The target is a DUF995 domain-containing protein from a Betaproteobacteria bacterium.

Target sequence: MLAALVVFVTPAQGELSWRSVRGADLPALFVDHELADGVHYAYQFRSDGTFTGFNMGKAIRGTWRIAGDEFCWTQPRRAAAEECFDVERSGSSIRLLRDGYEAFSAALTPVKRPSREGSPQ

Starting minibinder sequence: MLKLSPDEVERLLDEFEENPDADPEYLKDILRSQYPGEEAMQAVDELEEAARKGAPASRISFLKDRIYDFYDYEYRREYGEAA

The two are predicted to dock like this:
């Protein structure tokens, strides 16, 4: 049944549409949120313009800011320049675009650090 | 196996990125000879394809960094932090 193949794709079209996030909406999207792909990296963004996290098991830290309608960040590298991206969102999914290519595709979710009263850490 | 250090791989990738006549297949052959693992080689395949298609410099730079990250990770796994 050739029609069966169409059924697997058709119902999901609208749900996958990406919407731009611009300007004043960008800080709230990132502050106190974690950008993570679930496999290789996770970064947490703070209101003071810093972020920390891990990439491939290596601890990473840097700075971020919103520049107009773009998310920009700088990571610790000898020749590292600030990288800026357009931001698109679909639910909790985020993609960062630069020069027409998707550079990052990940989830952006609230950071929550529980109070651990049962463990003296 | 992983005979090149991460710094040497980074330099190789930088030279590839800076040379418009660079042959992506030659880079791929060098890196394949290091046996850096599947994820590193997948990223190398993506870089070769991007270079052949004339992808933007930002895409090439992104893939270069990804190759380095995978190679460095495999290097640290193989030789430990003391290597």
């Amino acid at each position: 049944m050739l029609a069966a193949l169409v059924v697997f794709v058709t119902p999901a079209q609208g749900e996958l549409s990406w919407r731009s996030v611009r300007g004043a909406d960008l800080p709230a999207l990132f502050v106190d949120h974690e950008l993570a792909d679930g496999v290789h990296y996770a970064y947490q963004f703070r209101s003071d313009g810093t972020f920390t996290g891990f990439n491939m098991g290596k601890a990473i830290r840097g700075t971020w800011r919103i520049a107009g309608d773009e998310f920009c960040w700088t990571q610790p590298r000898r020749a590292a320049a600030e990288e800026c991206f357009d931001v698109e969102r679909s639910g909790s999914s985020i993609r960062l675009l630069r020069d027409g290519y998707e550079a990052f595709s990940a989830a952006l979710t609230p950071v929550k650090r529980p109070s651990r009263e049962g463990s003296p850490q | 196996m992983l005979k090149l250090s991460p710094d040497e791989v980074e330099r190789l990738l930088d030279e590839f990125e800076e040379n418009p006549d660079a042959d992506p297949e030659y880079l791929k052959d060098i890196l394949r000879s290091q046996y850096p693992g599947e994820e590193a080689m997948q990223a190398v395949d993506e870089l070769e394809e991007a270079a052949r298609k004339g992808a933007p410099a930002s895409r090439i730079s992104f893939l270069k960094d990804r190759i380095y990250d995978f190679y460095d990770y495999e290097y640290r796994r193989e030789y430990g932090e003391a290597a």

All structures and binding effects described here are inferred by computation, and none has been measured.

The first candidate carries E10→D + D29→R, in the binder's first and second helices. Think of the pair as a predicted downgrade to binding. Neither this candidate nor the starting sequence can be placed reliably on the target, so no contact explains the difference. The starting sequence remains the working design.

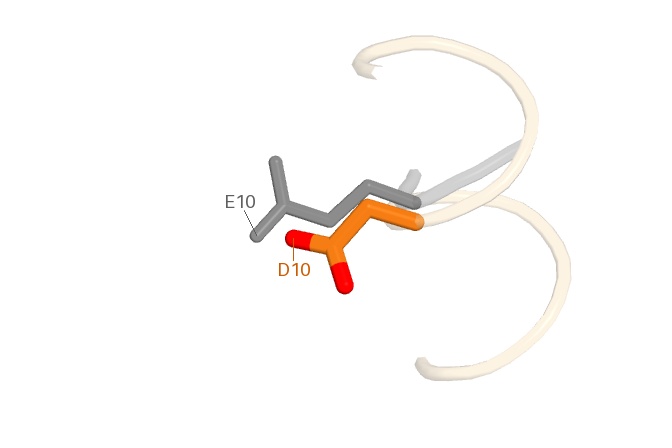
E10→D, with the old binder laid onto the new pose, the old side chain in gray and the new in orange; target residues, blue in close-ups, are too distant to be drawn. Dashes in these pictures mark polar contacts in a single prediction; some don't hold up in repeat predictions, and the text doesn't count them.

The next candidate combines P56→L + S58→R + R59→F + F70→V, which are expected to weaken the complex. They replace a rigid loop proline, shift a positive charge along helix 4 and redistribute that helix's hydrophobic bulk. The binding mode remains unresolved, and the loss cannot be assigned to any one substitution.

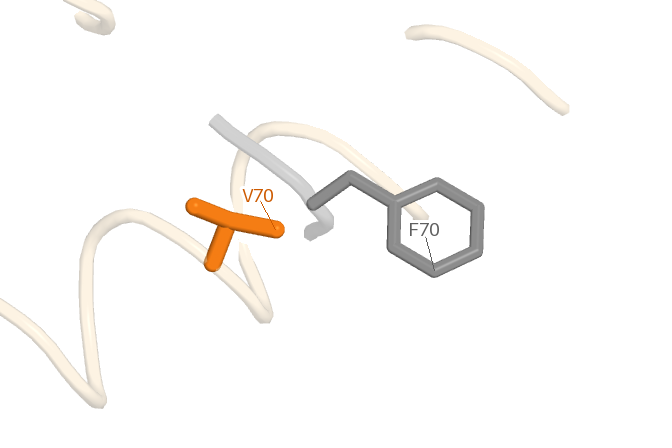
F70→V, with the old binder laid onto the new pose and no target residue near enough to draw.

With D29→R + F62→Y + F70→Y + E78→R, the binder's predicted hold is looser than that of the working design. Acidic residues in helices 2 and 4 become basic, and both phenylalanines of helix 4 gain a hydroxyl group. Without a dependable model of the complex, the cause stays open.

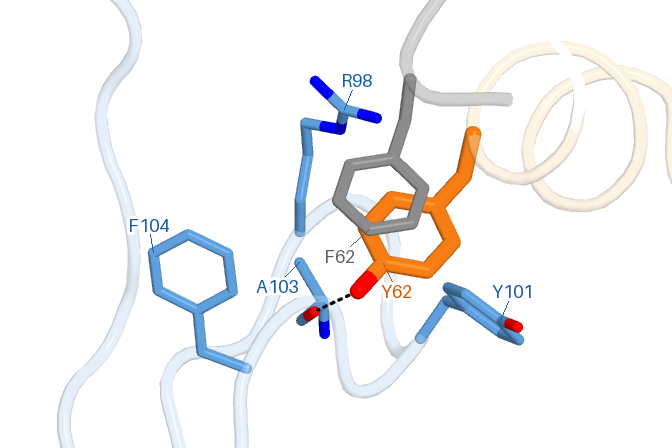
F62→Y, shown with target R98, Y101, A103 and F104.

R59→H + S61→R amounts to a computed downgrade to binding. The pair in effect moves an arginine to another face of helix 4, but the binder still finds no well-defined position on the target, and the working design is unchanged.

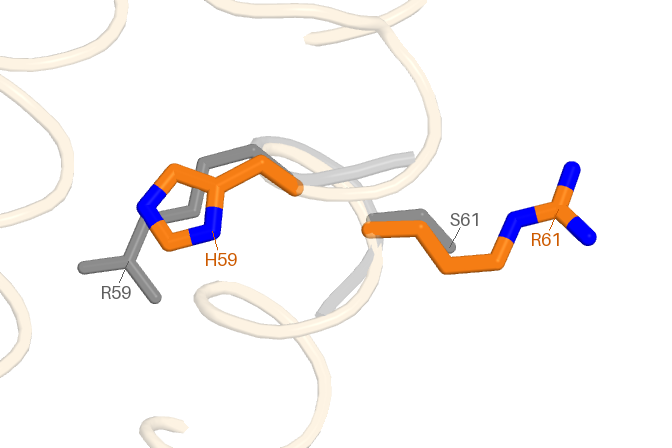
R59→H + S61→R, with the old binder laid onto the new pose and no target residue within drawing range.

E10→D + D14→S + K64→A + I67→V is expected to strengthen the complex, and this candidate becomes the working design. A defined interface now appears, in which helix 1 engages the target's loop residue R78. Binder D10 lies against this arginine and forms a salt bridge with it, while S14 adds a hydrogen bond. In helix 4, A64 only grazes the same arginine, and V67 makes no lasting contact with the target. Removing the binder's lysine may clear both bulk and positive charge from the space that R78 occupies, although the four substitutions arrive together and none can be credited alone.

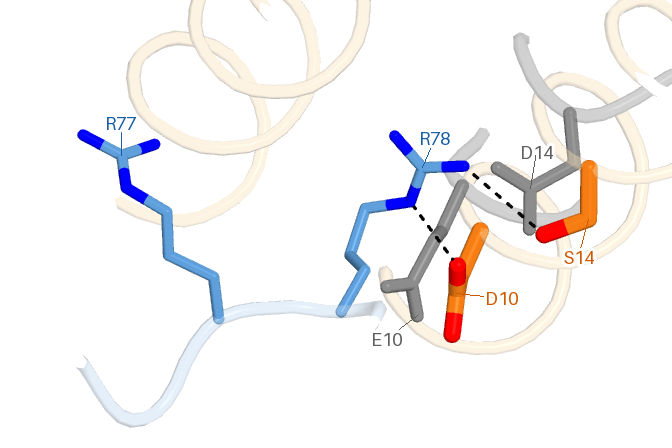
E10→D + D14→S, shown with target R77 and R78.

Judged against this working design, the A64→L + F70→G candidate has a far looser predicted hold and no reliable placement. Binder F70 rests against target H40 and M56, a surface that suits an aromatic ring. Glycine gives up that packing and tends to destabilize helices, while leucine at position 64 may crowd target R78. Either change could account for the loss.

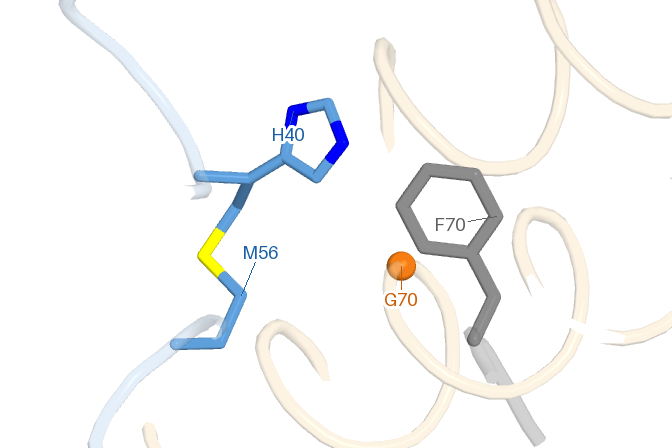
F70→G, shown with target H40 and M56.

Think of D65→N + D72→E, both in helix 4, as a predicted downgrade. Binder D65 forms salt bridges with target R77 and R78, though it also sits near the like charge of target E83. The neutral asparagine still lies against R77 and hydrogen-bonds to R78, but gives up the ionic pairing. At position 72, glutamate preserves the salt bridge to target K58. The lost charge is the more visible cost, but the longer side chain at 72 may also contribute.

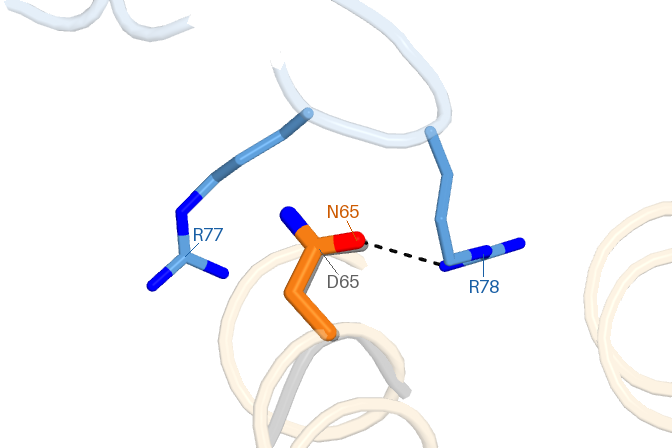
D65→N, shown with target R77 and R78.

A55→Q is expected to leave the strength of the complex about unchanged. In the loop before helix 4, the alanine only brushes target Y101, whereas glutamine is long enough to lie against it. The added contact brings no clear benefit here, and the substitution is not retained.

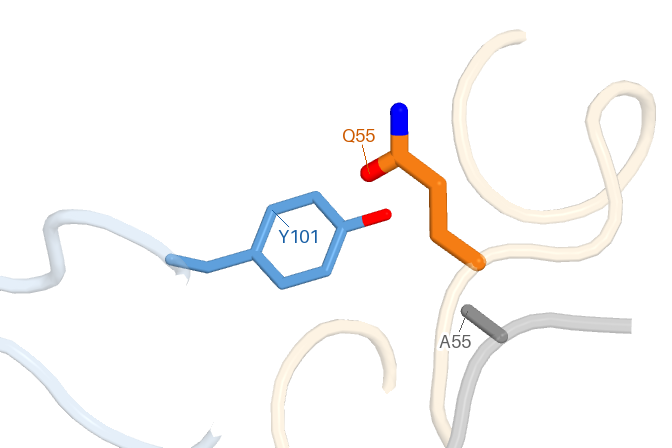
A55→Q, shown with target Y101.

For R59→M + D65→Q + R66→W + Y68→E, the modelled hold is far looser than the working design's. All four positions lie along helix 4, where R59 contacts target Y101, D65 pairs with target R77 and R78, R66 skims target A103, and Y68 leans on target R78. After the substitutions, no dependable binding mode remains. Neutralizing D65 while introducing a bulky tryptophan plausibly disturbs this face, but the individual effects cannot be separated.

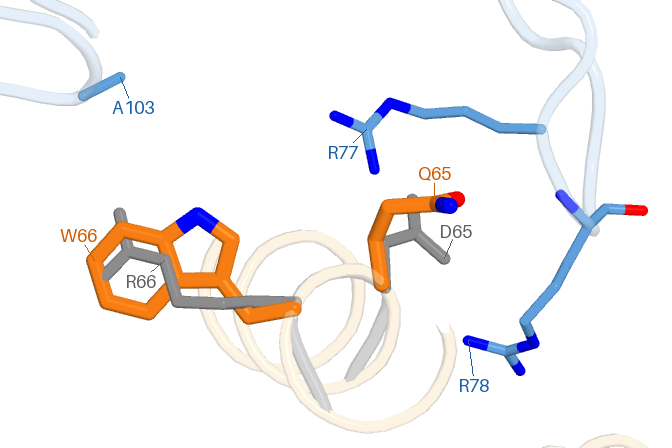
D65→Q + R66→W, laid onto the earlier design's pose, with target R77, R78 and A103.

L13→I + S14→K + P56→L + F62→H is a large predicted downgrade, and the candidate has no settled position on the target. In the working design, L13 and S14 engage target R78, P56 meets target Y101, and F62 covers target A103 and F104. Lysine at position 14 would put a positive charge beside the arginine, which may be repulsive, while the other substitutions reshape existing packing surfaces.

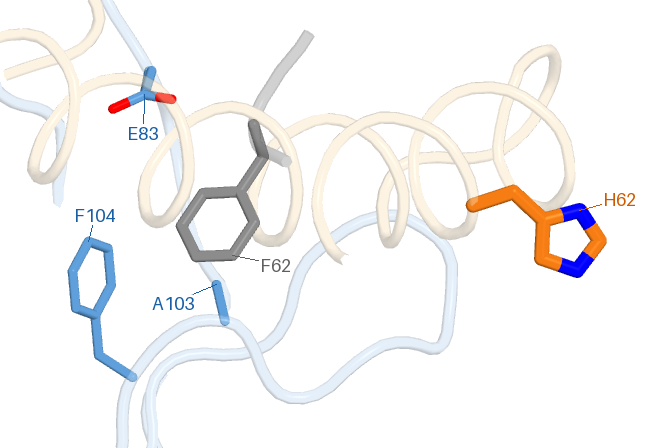
F62→H, laid onto the earlier design's pose, with target E83, A103 and F104.

E39→H, in helix 3, is expected to weaken the complex greatly. The binder's glutamate hydrogen-bonds to target H40, and with histidine in its place the complex can no longer be modelled with confidence. Because this substitution stands alone, the loss belongs to position 39. A flexible carboxylate probably reaches the target's imidazole and accepts its hydrogen bond in a way that a second imidazole cannot.

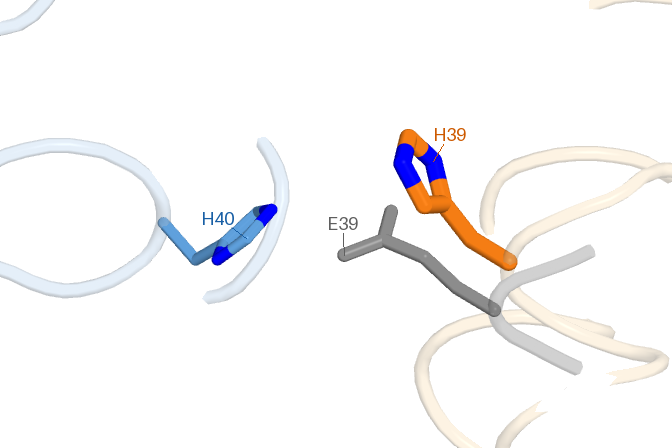
E39→H, shown with target H40.

Judged against the working design, S14→D + D72→S gives a far looser computed hold, with no defined interface. The pair replaces the serine that hydrogen-bonds to target R78 and removes the acid that pairs with target K58. Aspartate might seem a natural partner for the arginine, yet every sequence with D14 so far lacks a reliable placement. This suggests that serine fits better, although losing the K58 salt bridge could also explain the result.

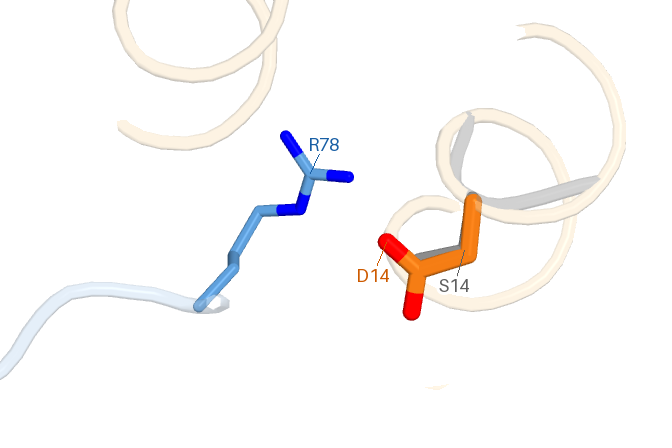
S14→D, laid onto the earlier design's pose, with target R78.

Think of F62→N + D65→N as a predicted upgrade to binding; both substitutions enter the working design. Binder N62 gives up the phenylalanine's contact with target F104, keeps that with A103 and reaches Y101. Nearby, binder P56 gains contact with target D99, and backbone hydrogen bonds link binder S58 and R59 to target Y101. N65 again trades its salt bridges for a hydrogen bond to target R78, and no longer sets a negative charge near target E83.

Since D65→N also appears in an earlier, unfavorable pair, it is not beneficial in every setting. One reading is that the smaller residue at 62 lets the start of helix 4 settle closer to the target, in an arrangement that accommodates a neutral residue at 65.

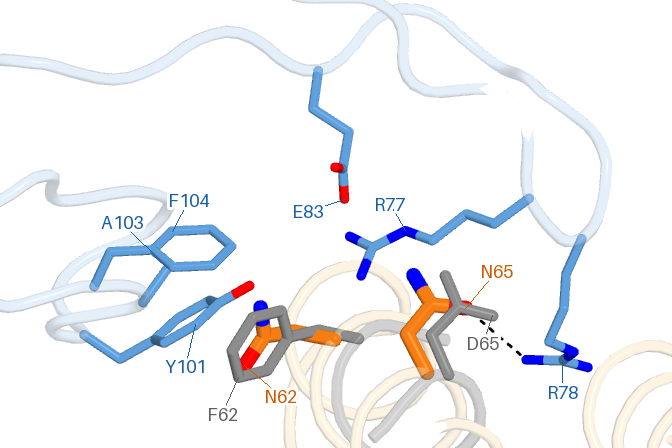
F62→N + D65→N, shown with target R77, R78, E83, Y101, A103 and F104.

R59→P + N62→E + F70→I + R76→K is expected to weaken the complex severely, and the binder's placement becomes uncertain. Proline lacks a backbone amide hydrogen and may disturb the segment where R59 bonds to target Y101, while E62 brings charge to a site against target Y101 and A103. Farther along helix 4, the candidate loses the ring that meets target H40 and M56, and the arginine that bonds to the backbone of target M56 and lies along K58. Any of these could contribute.

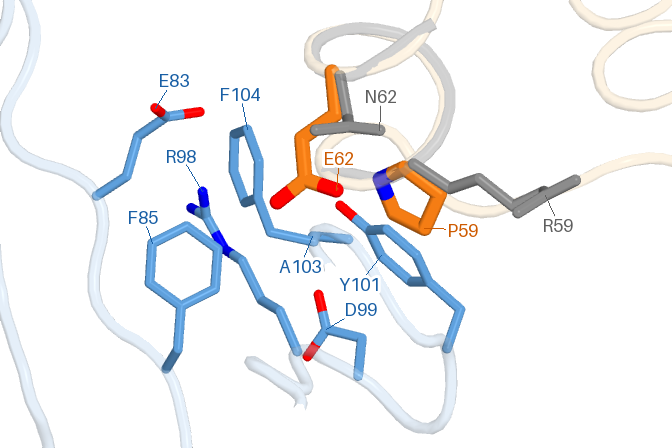
R59→P + N62→E, laid onto the earlier design's pose, with target residues including E83, D99, Y101 and A103.

With E17→L, the predicted hold is looser than that of the working design. The helix 1 glutamate forms a salt bridge with target R78, whereas leucine makes no persistent contact with the target. Binder D10 also loses its packing against R78, and S14 its hydrogen bond. These polar residues appear to act together, with E17 helping to hold the arginine where the others can reach it.

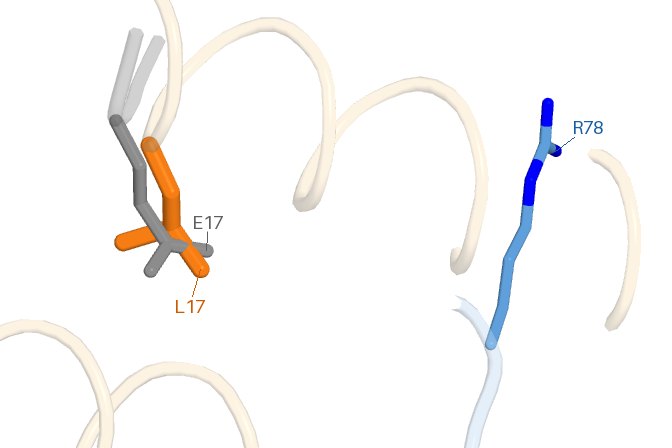
E17→L, shown with target R78.

Y68→D is a computed downgrade to binding. The helix 4 tyrosine lies against target R78, and aspartate replaces that packing with a salt bridge. As binder D10 and E17 already supply negative charge to the arginine, a further acid probably offers less than the broad aromatic surface it displaces.

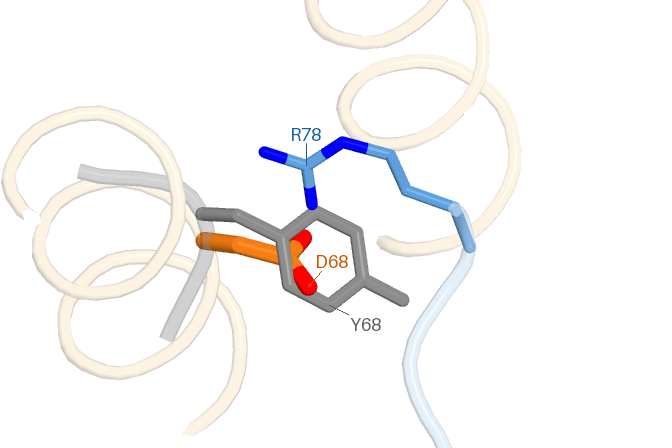
Y68→D, shown with target R78.

S61→R is expected to strengthen the complex and is carried forward. The helix 4 serine makes only glancing contact with target R78. Arginine reaches farther, forming a salt bridge with target E83 and a hydrogen bond to the backbone of target A79, and these gains apparently outweigh its proximity to the positive R78. The same substitution fares worse alongside R59→H in the starting sequence, so its value may depend on its neighbors or on an established interface.

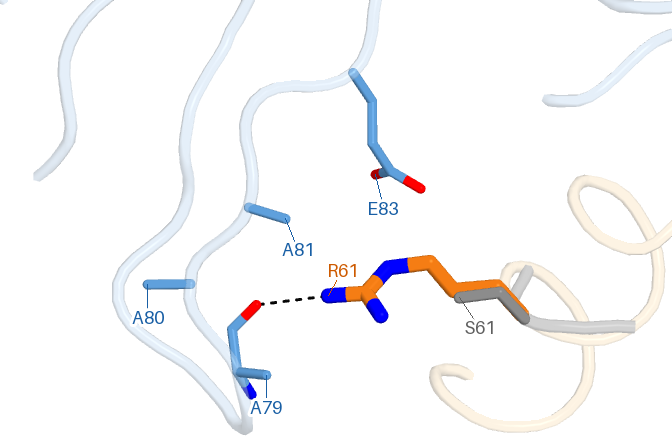
S61→R, shown with target A79, A80, A81 and E83.

Judged against the working design, the L4→M + A55→Q candidate has a firmer predicted hold, and both substitutions are retained. Binder Q55 lies against target Y101, where the alanine by now has no steady contact, and P56 joins it. In exchange, Y101 loses its backbone hydrogen bond with binder S58 and its packing with N62. Position 4, in the binder's N-terminal loop, makes no lasting target contact as either residue. Given the earlier neutral result for A55→Q, the gain may reflect the altered surroundings or an indirect effect of methionine; the contacts do not settle which.

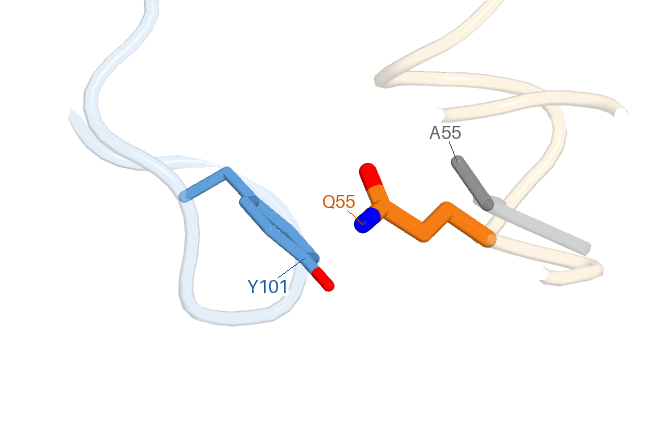
A55→Q, shown with target Y101.

Think of P56→K + S58→T + N62→E + Y73→V as a large predicted downgrade, which leaves no reliable binding mode. In the working design, P56 fits against target D99 and Y101, S58 touches target R98 and hydrogen-bonds to D99, N62 meets target A103, and Y73 covers target M56. New charges and β-branched side chains may suit these sites poorly. Both candidates containing N62→E fare much worse, but neither isolates it.

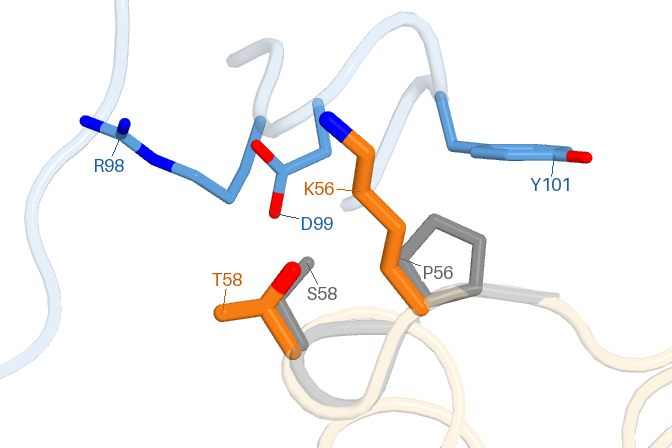
P56→K + S58→T, laid onto the earlier design's pose, with target R98, D99 and Y101.

The best design overall therefore carries L4→M + E10→D + D14→S + A55→Q + S61→R + F62→N + K64→A + D65→N + I67→V. It is predicted to bind far better than the starting sequence, through a confidently modelled interface.

Final sequence: MLKMSPDEVDRLLSEFEENPDADPEYLKDILRSQYPGEEAMQAVDELEEAARKGQPASRIRNLANRVYDFYDYEYRREYGEAA

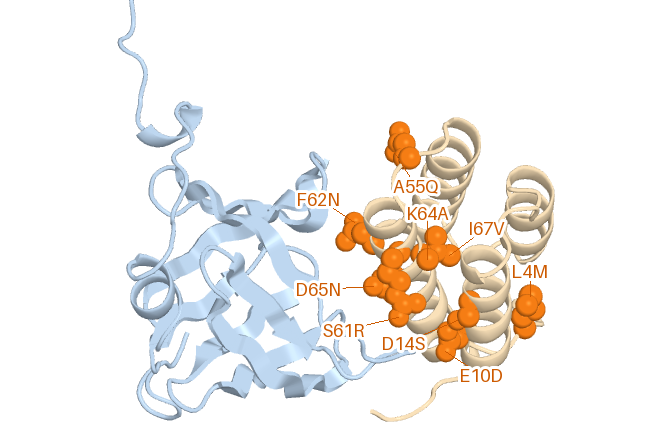
The whole final complex, with the target in pale blue, the binder in pale orange and the side chains that differ from the start as orange spheres.

The predictions favor a binder that surrounds target R78 with mixed chemistry: acids at binder positions 10 and 17, a small hydrogen-bonding residue at 14, and packing from L13 and Y68, with position 64 kept small. Binder N65 and D69 extend this patch to target R77. Arginine is favored at 61, although the final model retains only its proximity to R78, which leaves the role of its salt bridge to target E83 uncertain.

Around target H40, M56 and K58, the favored binder has glutamate at 39, aromatic rings at 70 and 73, an acid at 72 and arginine at 76. Along target R98 to A103, it offers packing from Q55, P56 and R59, with compact, neutral polar side chains at 58 and 62.

The clearest things to avoid, each tested alone, are histidine at binder position 39, leucine at 17 and aspartate at 68, the last showing that a new salt bridge need not repay lost packing. Combined substitutions also argue, less directly, against charge at 14, glutamate at 62, bulk at 64 and removal of the aromatic rings that face target M56.